# Substitutions in a nanobody designed against a bacterial microcompartment protein

Target, a bacterial microcompartment protein that forms a homohexamer: MQQEALGMVETKGLTAAIEAADTMVKSANVVLVGYEKIGSGLVTVIVRGDVGAVKAATDAGAMAAANVGEVVATHVIPRPHGDVEKFLPKGIRE

Starting binder, a nanobody (VHH): QVQLVESGGGLVQAGGSLRLSCGASGTSLLVLEMGWYRQASGKQRELVASIEISGKINYADSVKGRFTISRDNAKNTVYLQMNSLKPEDTAVYYCKAKILTPRGEQDYWGQGTQVTVSS

Co-folded model of the target and the binder:
């Protein structure tokens, strides 16, 4: 994975986060990087792909999540610095 | 309620092909990883292939080049294309999924489907 854009939707609770993630991967050509539970019920879902796809996915995911819970924030990083890769979830491995 | 439904097993001649499928159904779920395990009579269950939601794939050495795993995220479905089948591939094949629900991450198993490869 090289320098692709990152899109993030931060929600309160897993229910909204699951809805965001599901919508993001179904609505645009993006790959789910993972999710992070950061305390106080906050969950951040992270996708990557082409910047246009990431913007579309983040918008659609946030809209879908807002229908079932609370969206706290959204972020898009069009060209993440290489050092950002070290802090991302690695995805699910057995 | 999360359910895994497997299909595609059966009897096939050596050198033949089969395609297994496994779908995860339920509400409020995110399938983080899906894969196939197999258990031959009298043996321990072993990993055959797995695919993460990120697209990362793992294969057992014994099936590399012959089996191909893929997933359809929209349908929460995983497929195992099994080519160049050998009698030693005979086993019950189980779908396994790691699924995130509002209650957390849990592993789920299918009921198993028999694959029999005759010479």
């Amino acid at each position: 994975m090289q320098q692709e854009a990152l899109g993030m939707v931060e929600t309160k609770g897993l229910t909204a986060a699951i809805e965001a993630a599901d919508t993001m991967v179904k609505s645009a050509n993006v790959v789910l990087v993972g999710y992070e539970k950061i305390g106080s019920g906050l969950v951040t879902v992270i996708v990557r792909g082409d910047v246009g796809a990431v913007k579309a996915a983040t918008d659609a995911g946030a809209m879908a999540a807002a229908n079932v819970g609370e969206v706290v924030a959204t972020h898009v990083i069009p060209r993440p610095h290489g050092d950002v890769e070290k802090f991302l979830p690695k995805g699910i491995r057995e | 309620q999360v359910q895994l439904v497997e299909s595609g097993g059966g009897l096939v001649q050596a050198g033949g092909s089969l395609r297994l499928s496994c779908g995860a159904s339920g509400t409020s779920l995110l399938v983080l990883e899906m894969g196939w395990y197999r258990q031959a009579s009298g043996k321990q269950r072993e990993l055959v292939a797995s695919i993460e939601i990120s697209g990362k794939i793992n294969y057992a050495d014994s099936v590399k080049g012959r089996f191909t795993i893929s997933r359809d995220n929209a349908k929460n479905t995983v497929y195992l294309q099994m080519n160049s089948l050998k009698p030693e591939d005979t086993a019950v094949y189980y779908c396994k999924a790691k699924i995130l629900t509002p209650r957390g991450e849990q592993d789920y198993w299918g009921q198993g489907t028999q694959v029999t490869v005759s010479s």

The site on the target comprised helical residues (Leu14, Thr15, Ile18, Glu19, Ala21, Asp22, Val25, Lys26, Val68), strand residues (Val31, Leu32, Tyr35) and loop residues (Ile92, Arg93). Numbering is sequential along each chain and follows no antibody scheme.

None of these nanobodies was made or assayed; all structures and binding effects were computed. Each candidate was built on, and compared with, the best design so far, called the current lead.

## 1. K98F

For the K98F variant, predicted affinity rose relative to the starting design. In CDR3, both lysine and phenylalanine only grazed target Ile92, so the contacts did not explain the gain. An uncharged ring may suit the surroundings of Ile92 and the positive Arg93 better than lysine does. K98F entered the current lead.

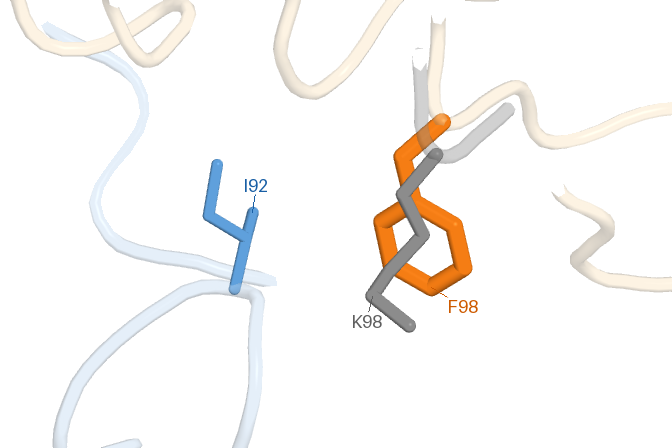
K98F beside target Ile92, with the old side chain gray, the new one orange and target residues blue, as in all close-ups. Here and below, any dashes link polar atoms that lie close in one sampled model; only those that persist from model to model count as bonds in the text.

## 2. L30I, I53P, L100S

Together, L30I, I53P and L100S greatly reduced predicted engagement, and the binder could not be placed reliably. Binder Leu30 had rested against target Ala21 and Asp22, Ile53 against target Leu32, and Leu100 against target Leu14, Ile18 and Tyr35. Disturbing nonpolar contacts in every CDR at once was probably too much, though no single substitution could be blamed.

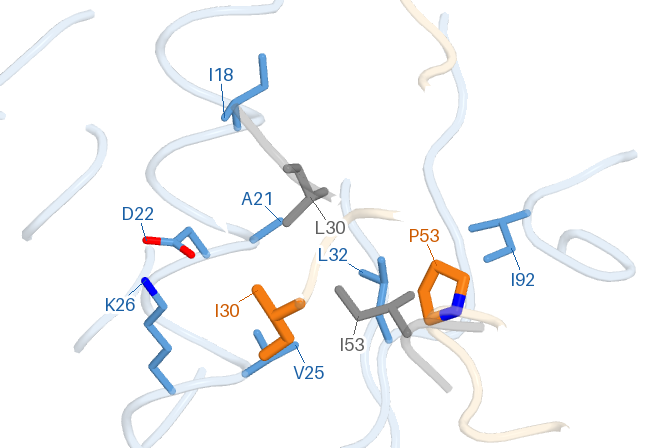
L30I and I53P laid onto the earlier pose, near target Ala21, Asp22 and Leu32.

## 3. I53W, T101Y, G104W

In the model, I53W, T101Y and G104W probably lowered affinity sharply, leaving no dependable pose. Binder Ile53 had sat against target Leu32, while Thr101 had brushed target Leu14 and Ile18, and Gly104 had brushed Leu14. One or more of the large rings may have lacked room.

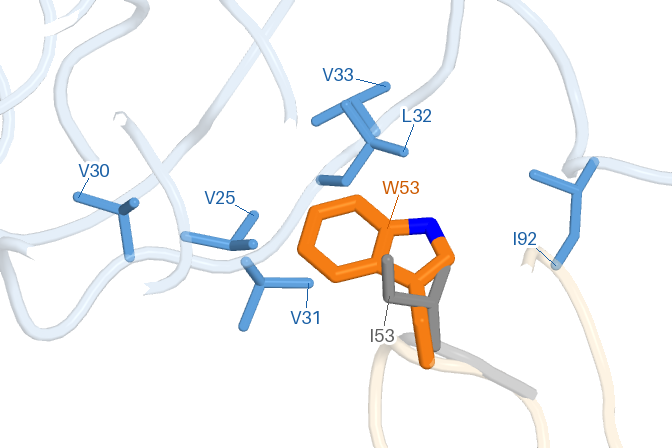
I53W laid onto the earlier pose, near target Val25, Val31, Leu32 and Ile92.

## 4. S28M

With S28M, predicted affinity stayed about level. The CDR1 serine had only skimmed target Ile18, whereas the longer methionine lay against target Thr15. That contact brought no evident benefit, perhaps offset by the cost of ordering a flexible side chain. The current lead was kept.

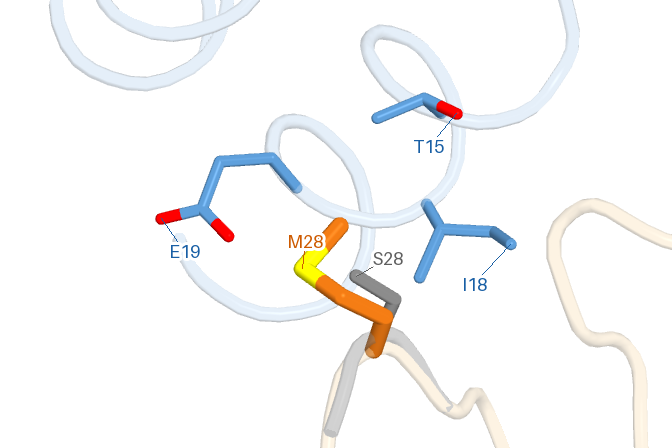
S28M with target Thr15, Ile18 and Glu19.

## 5. L100M

The modelled effect of L100M was roughly neutral. Like leucine, methionine nestled against target Leu14, Ile18 and Tyr35, suggesting that this patch accepts either medium-sized hydrophobic side chain. Binder Glu105 also gained a salt bridge to target Lys37, without net advantage. Leu100 was retained.

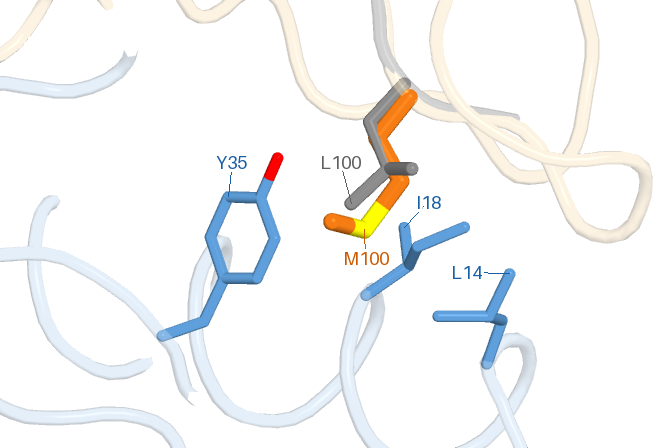
L100M among target Leu14, Ile18 and Tyr35.

## 6. S28R, S54N, P102S

According to the model, S28R, S54N and P102S together probably left affinity unchanged. Binder Arg28 formed a salt bridge with target Glu19 and leaned on Val68, which serine had not done. Binder Asn54 stayed loosely near target Val31 and Leu32 and also grazed Ile92. Binder Ser102 gave up proline's close fit against target Thr15 and Ile18. Gains and losses may have cancelled, and none of these substitutions was adopted.

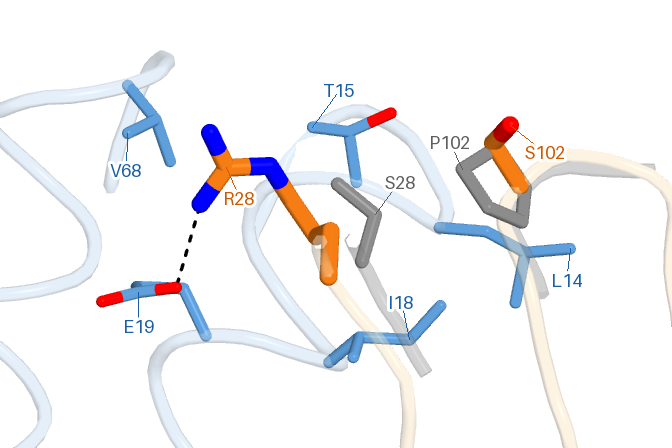
S28R and P102S near target Thr15, Ile18, Glu19 and Val68.

## 7. F98L

For the F98L variant, predicted affinity fell below that of the current lead. Leucine, like phenylalanine, made only glancing contact with target Ile92, so the contacts offered no explanation. Ring size or shape seemed to matter beyond hydrophobicity alone, and Phe98 stayed.

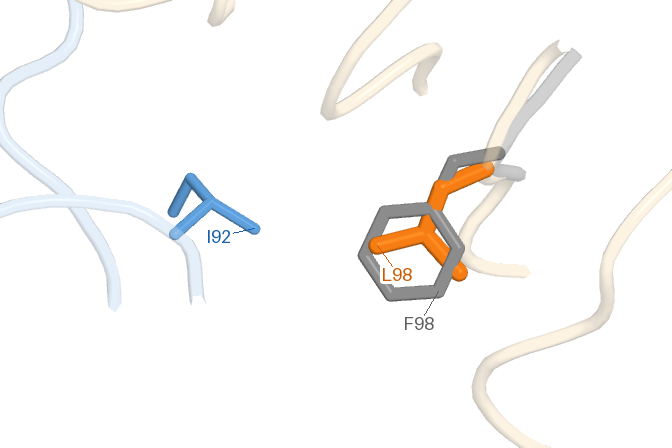
F98L beside target Ile92.

## 8. E105V

E105V greatly weakened predicted engagement, and no credible pose emerged. In CDR3, Glu105 had both hydrogen-bonded to target Tyr35 and lain against it. Valine is shorter and has no side-chain acceptor, so this single substitution suggested that the pairing with Tyr35 anchored the loop.

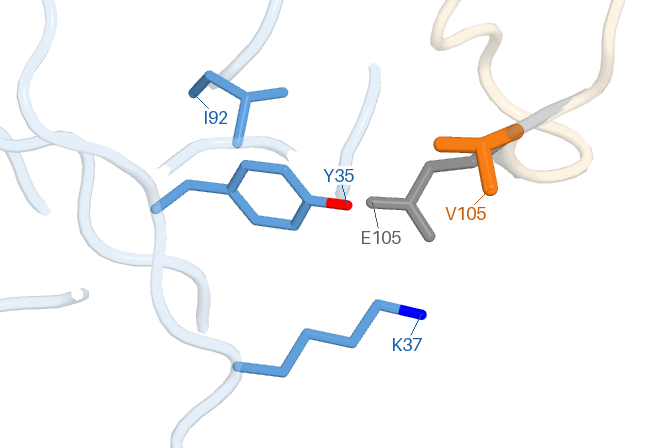
E105V with target Tyr35, Lys37 and Ile92.

## 9. L29V, L30S, K56R

The model indicated that L29V, L30S and K56R probably cut affinity severely, with the binder's position left uncertain. Binder Leu29 had brushed target Ile18, Leu30 had covered target Ala21 and Asp22, and Lys56 had made no consistent contact. Losing Leu30's bulk against the helix was a plausible cause, but was not isolated.

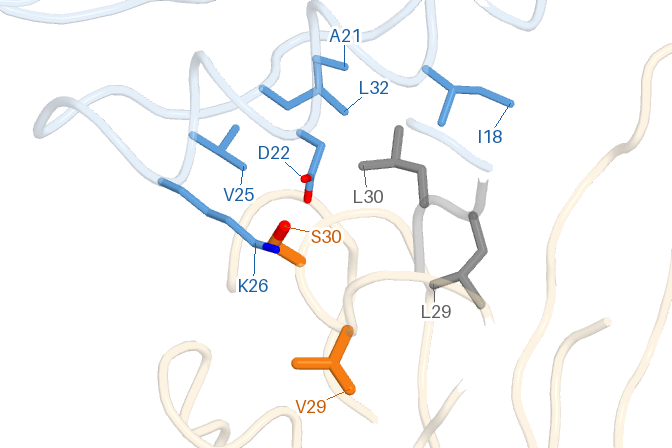
L30S and L29V laid onto the earlier pose, near target Ile18, Ala21 and Asp22.

## 10. L32I, T101S, Q106Y

With L32I, T101S and Q106Y, predicted affinity dropped steeply and the pose became unreliable. The binder's Leu32 had pressed against target Ile92. Binder Thr101 had been marginal, and Gln106 had no lasting contact. Isoleucine branches nearer the backbone and may have fitted Ile92 poorly, although the other substitutions could have disturbed CDR3.

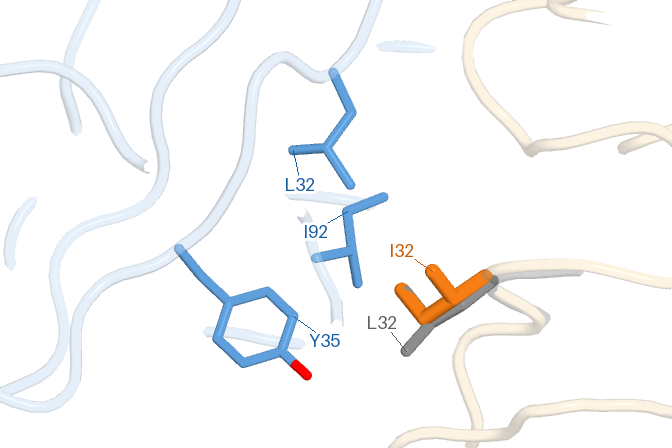
Binder substitution L32I near target Leu32, Tyr35 and Ile92.

## 11. S28H

S28H improved predicted engagement relative to the current lead. Where serine had skimmed target Ile18, histidine settled against target Thr15 and Glu19 and hydrogen-bonded to Glu19. A compact ring offering both surface contact and a donor may explain the advantage over methionine. Arginine had also reached Glu19, but only in a combination that obscured its own effect. S28H joined K98F in the current lead.

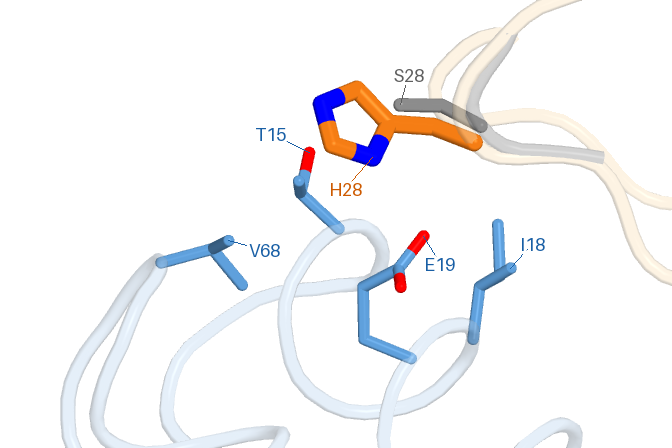
S28H with target Thr15, Ile18, Glu19 and Val68.

## 12. T101I

In the model, T101I probably lowered affinity. Threonine and isoleucine at this CDR3 position both lay at the fringe of target Leu14 and Ile18. The extra hydrophobicity bought no closer contact, and the cause of the decline was unclear. The current lead was unchanged.

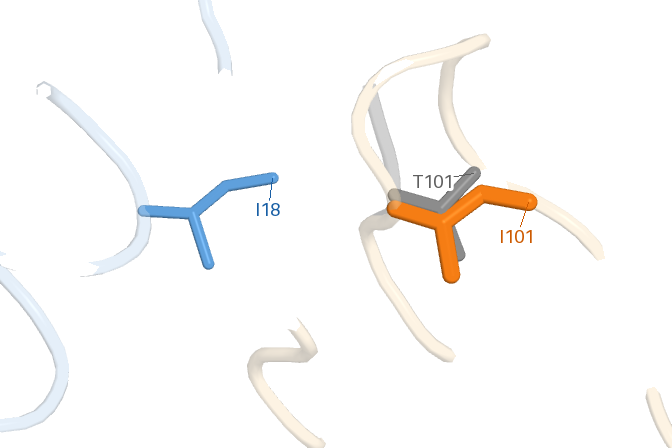
T101I beside target Ile18.

## 13. P102Y

For the P102Y variant, predicted affinity fell sharply. Binder Pro102 had fitted closely against target Thr15 and Ile18, whereas tyrosine only brushed these and Leu14. Serine had also loosened this contact, yet that combination held level, so tyrosine's bulk may have added to the cost. Proline was kept.

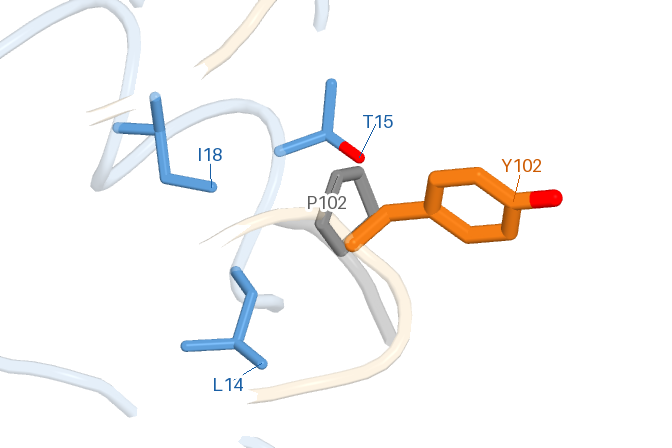
P102Y near target Leu14, Thr15 and Ile18.

## 14. D107E

D107E reduced modelled engagement. In the current lead, CDR3 Asp107 formed a salt bridge with target Arg93. Glutamate kept the charge but held no stable contact, and binder Phe98 lost its now close contact with target Ile92. The additional methylene probably misplaced the carboxylate, so Asp107 stayed.

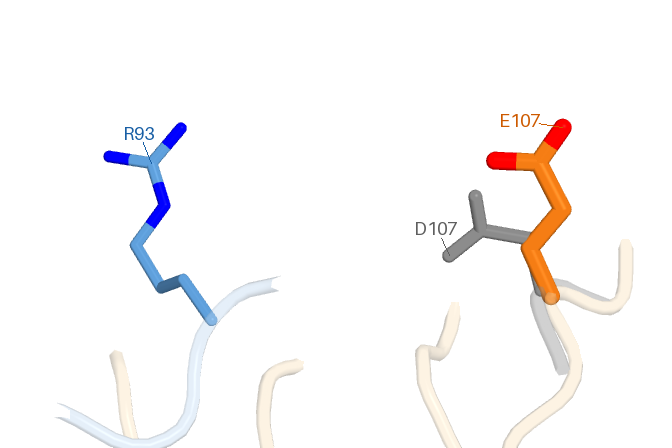
D107E with target Arg93.

## 15. I53M, S54G, G104R

Taken together, I53M, S54G and G104R probably lowered predicted affinity by a wide margin. Binder Met53 kept isoleucine's contact with target Leu32 and added Val25. Binder Gly54, like serine, grazed target Val31 and Leu32, while Arg104 lost glycine's light touch on target Leu14. Binder His28 also lost its hydrogen bond and close fit to target Glu19, suggesting a shift that reached CDR1. The candidate was dropped.

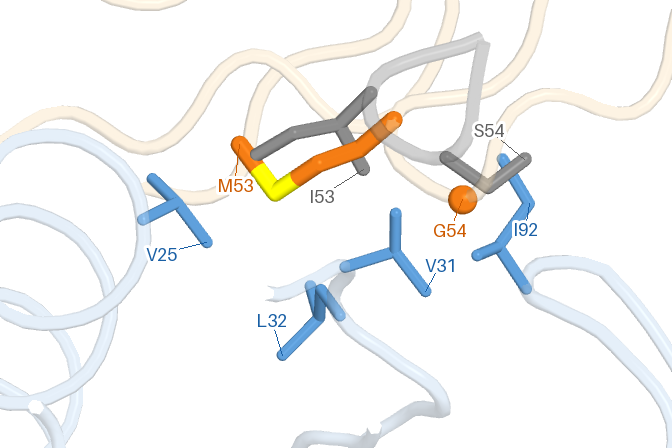
I53M and S54G near target Val25, Val31 and Leu32.

## 16. F98V

With F98V, predicted affinity fell far below that of the current lead. Binder Phe98 had by now been lying against target Ile92 and Arg93, and valine held neither. Binder Glu33 lost a salt bridge to target Arg93, and His28 eased away from target Glu19. Consistent with the lysine and leucine results, a broad ring appeared to support this region best.

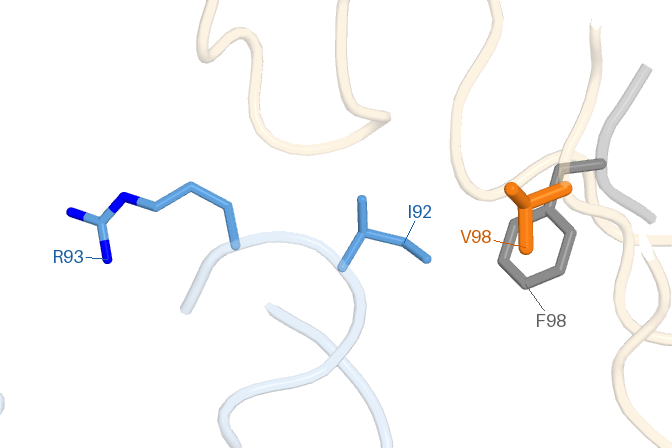
F98V with target Ile92 and Arg93.

## 17. L29I, S54N, T101I

L29I, S54N and T101I together greatly improved predicted engagement. In CDR2, where serine had been loose, Asn54 fitted against target Val31 and Leu32 and hydrogen-bonded to the backbone of that Leu32. Binder Ile29 brushed target Glu19 and Asp22 as well as Ile18, Ile101 remained peripheral, and His28 gained contact with target Val68.

The backbone bond was an attractive explanation, since an amide can pair with an exposed strand edge. However, Asn54 had not formed it in candidate 6, and T101I alone had been unfavorable, so the credit belonged to the combination. All three were carried forward.

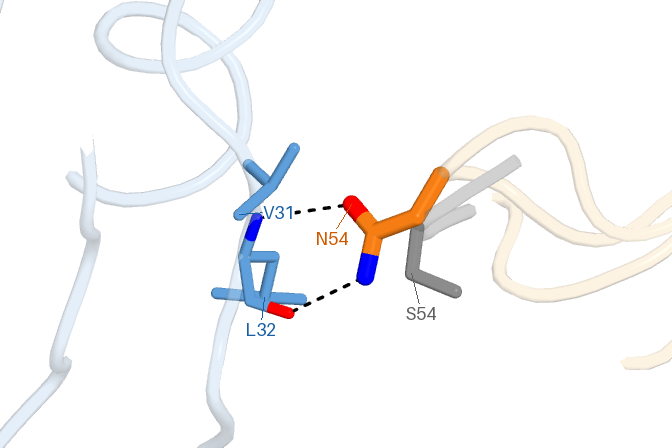
S54N against target Val31 and Leu32.

## The best design

Candidate 17 was the best overall, with a confidently modelled interface and predicted binding far better than at the start. It carried S28H, L29I, S54N, K98F and T101I.

Final sequence: QVQLVESGGGLVQAGGSLRLSCGASGTHILVLEMGWYRQASGKQRELVASIEINGKINYADSVKGRFTISRDNAKNTVYLQMNSLKPEDTAVYYCKAFILIPRGEQDYWGQGTQVTVSS

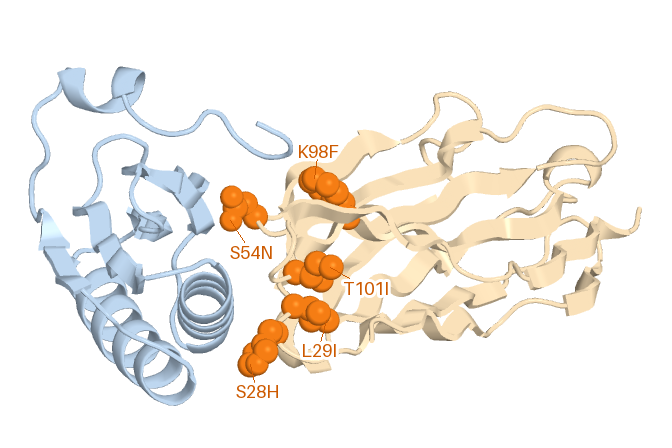
The final complex, with the target pale blue, the binder pale orange and side chains that differ from the start shown as orange spheres.

## What this target wants from a binder

The predictions favored a hydrophobic center with well-placed polar partners around it. On the patch formed by target Leu14, Thr15, Ile18 and Tyr35, they favored leucine or methionine at binder position 100, proline at 102, and glutamate at 105 to bond with Tyr35. Binder Leu30, Leu32 and Ile53 supplied further nonpolar contact, though they were only ever changed in combinations.

At target Ile92 and Arg93, the predictions favored phenylalanine at binder position 98 and aspartate at 107. Binder Lys96 remained near the like-charged Arg93, and no substitution was tried there. Histidine at binder position 28 suited target Thr15 and Glu19, while asparagine at 54, accompanied by Ile29 and Ile101, suited the strand at target Val31 and Leu32.

The predictions argued against smaller aliphatic side chains at binder position 98, tyrosine at 102, valine at 105 and a longer acid at 107. They also disfavored adding several bulky rings or disturbing several nonpolar contacts at once. A new contact did not by itself ensure better predicted binding, and a substitution that fared poorly alone could still belong to a favorable combination.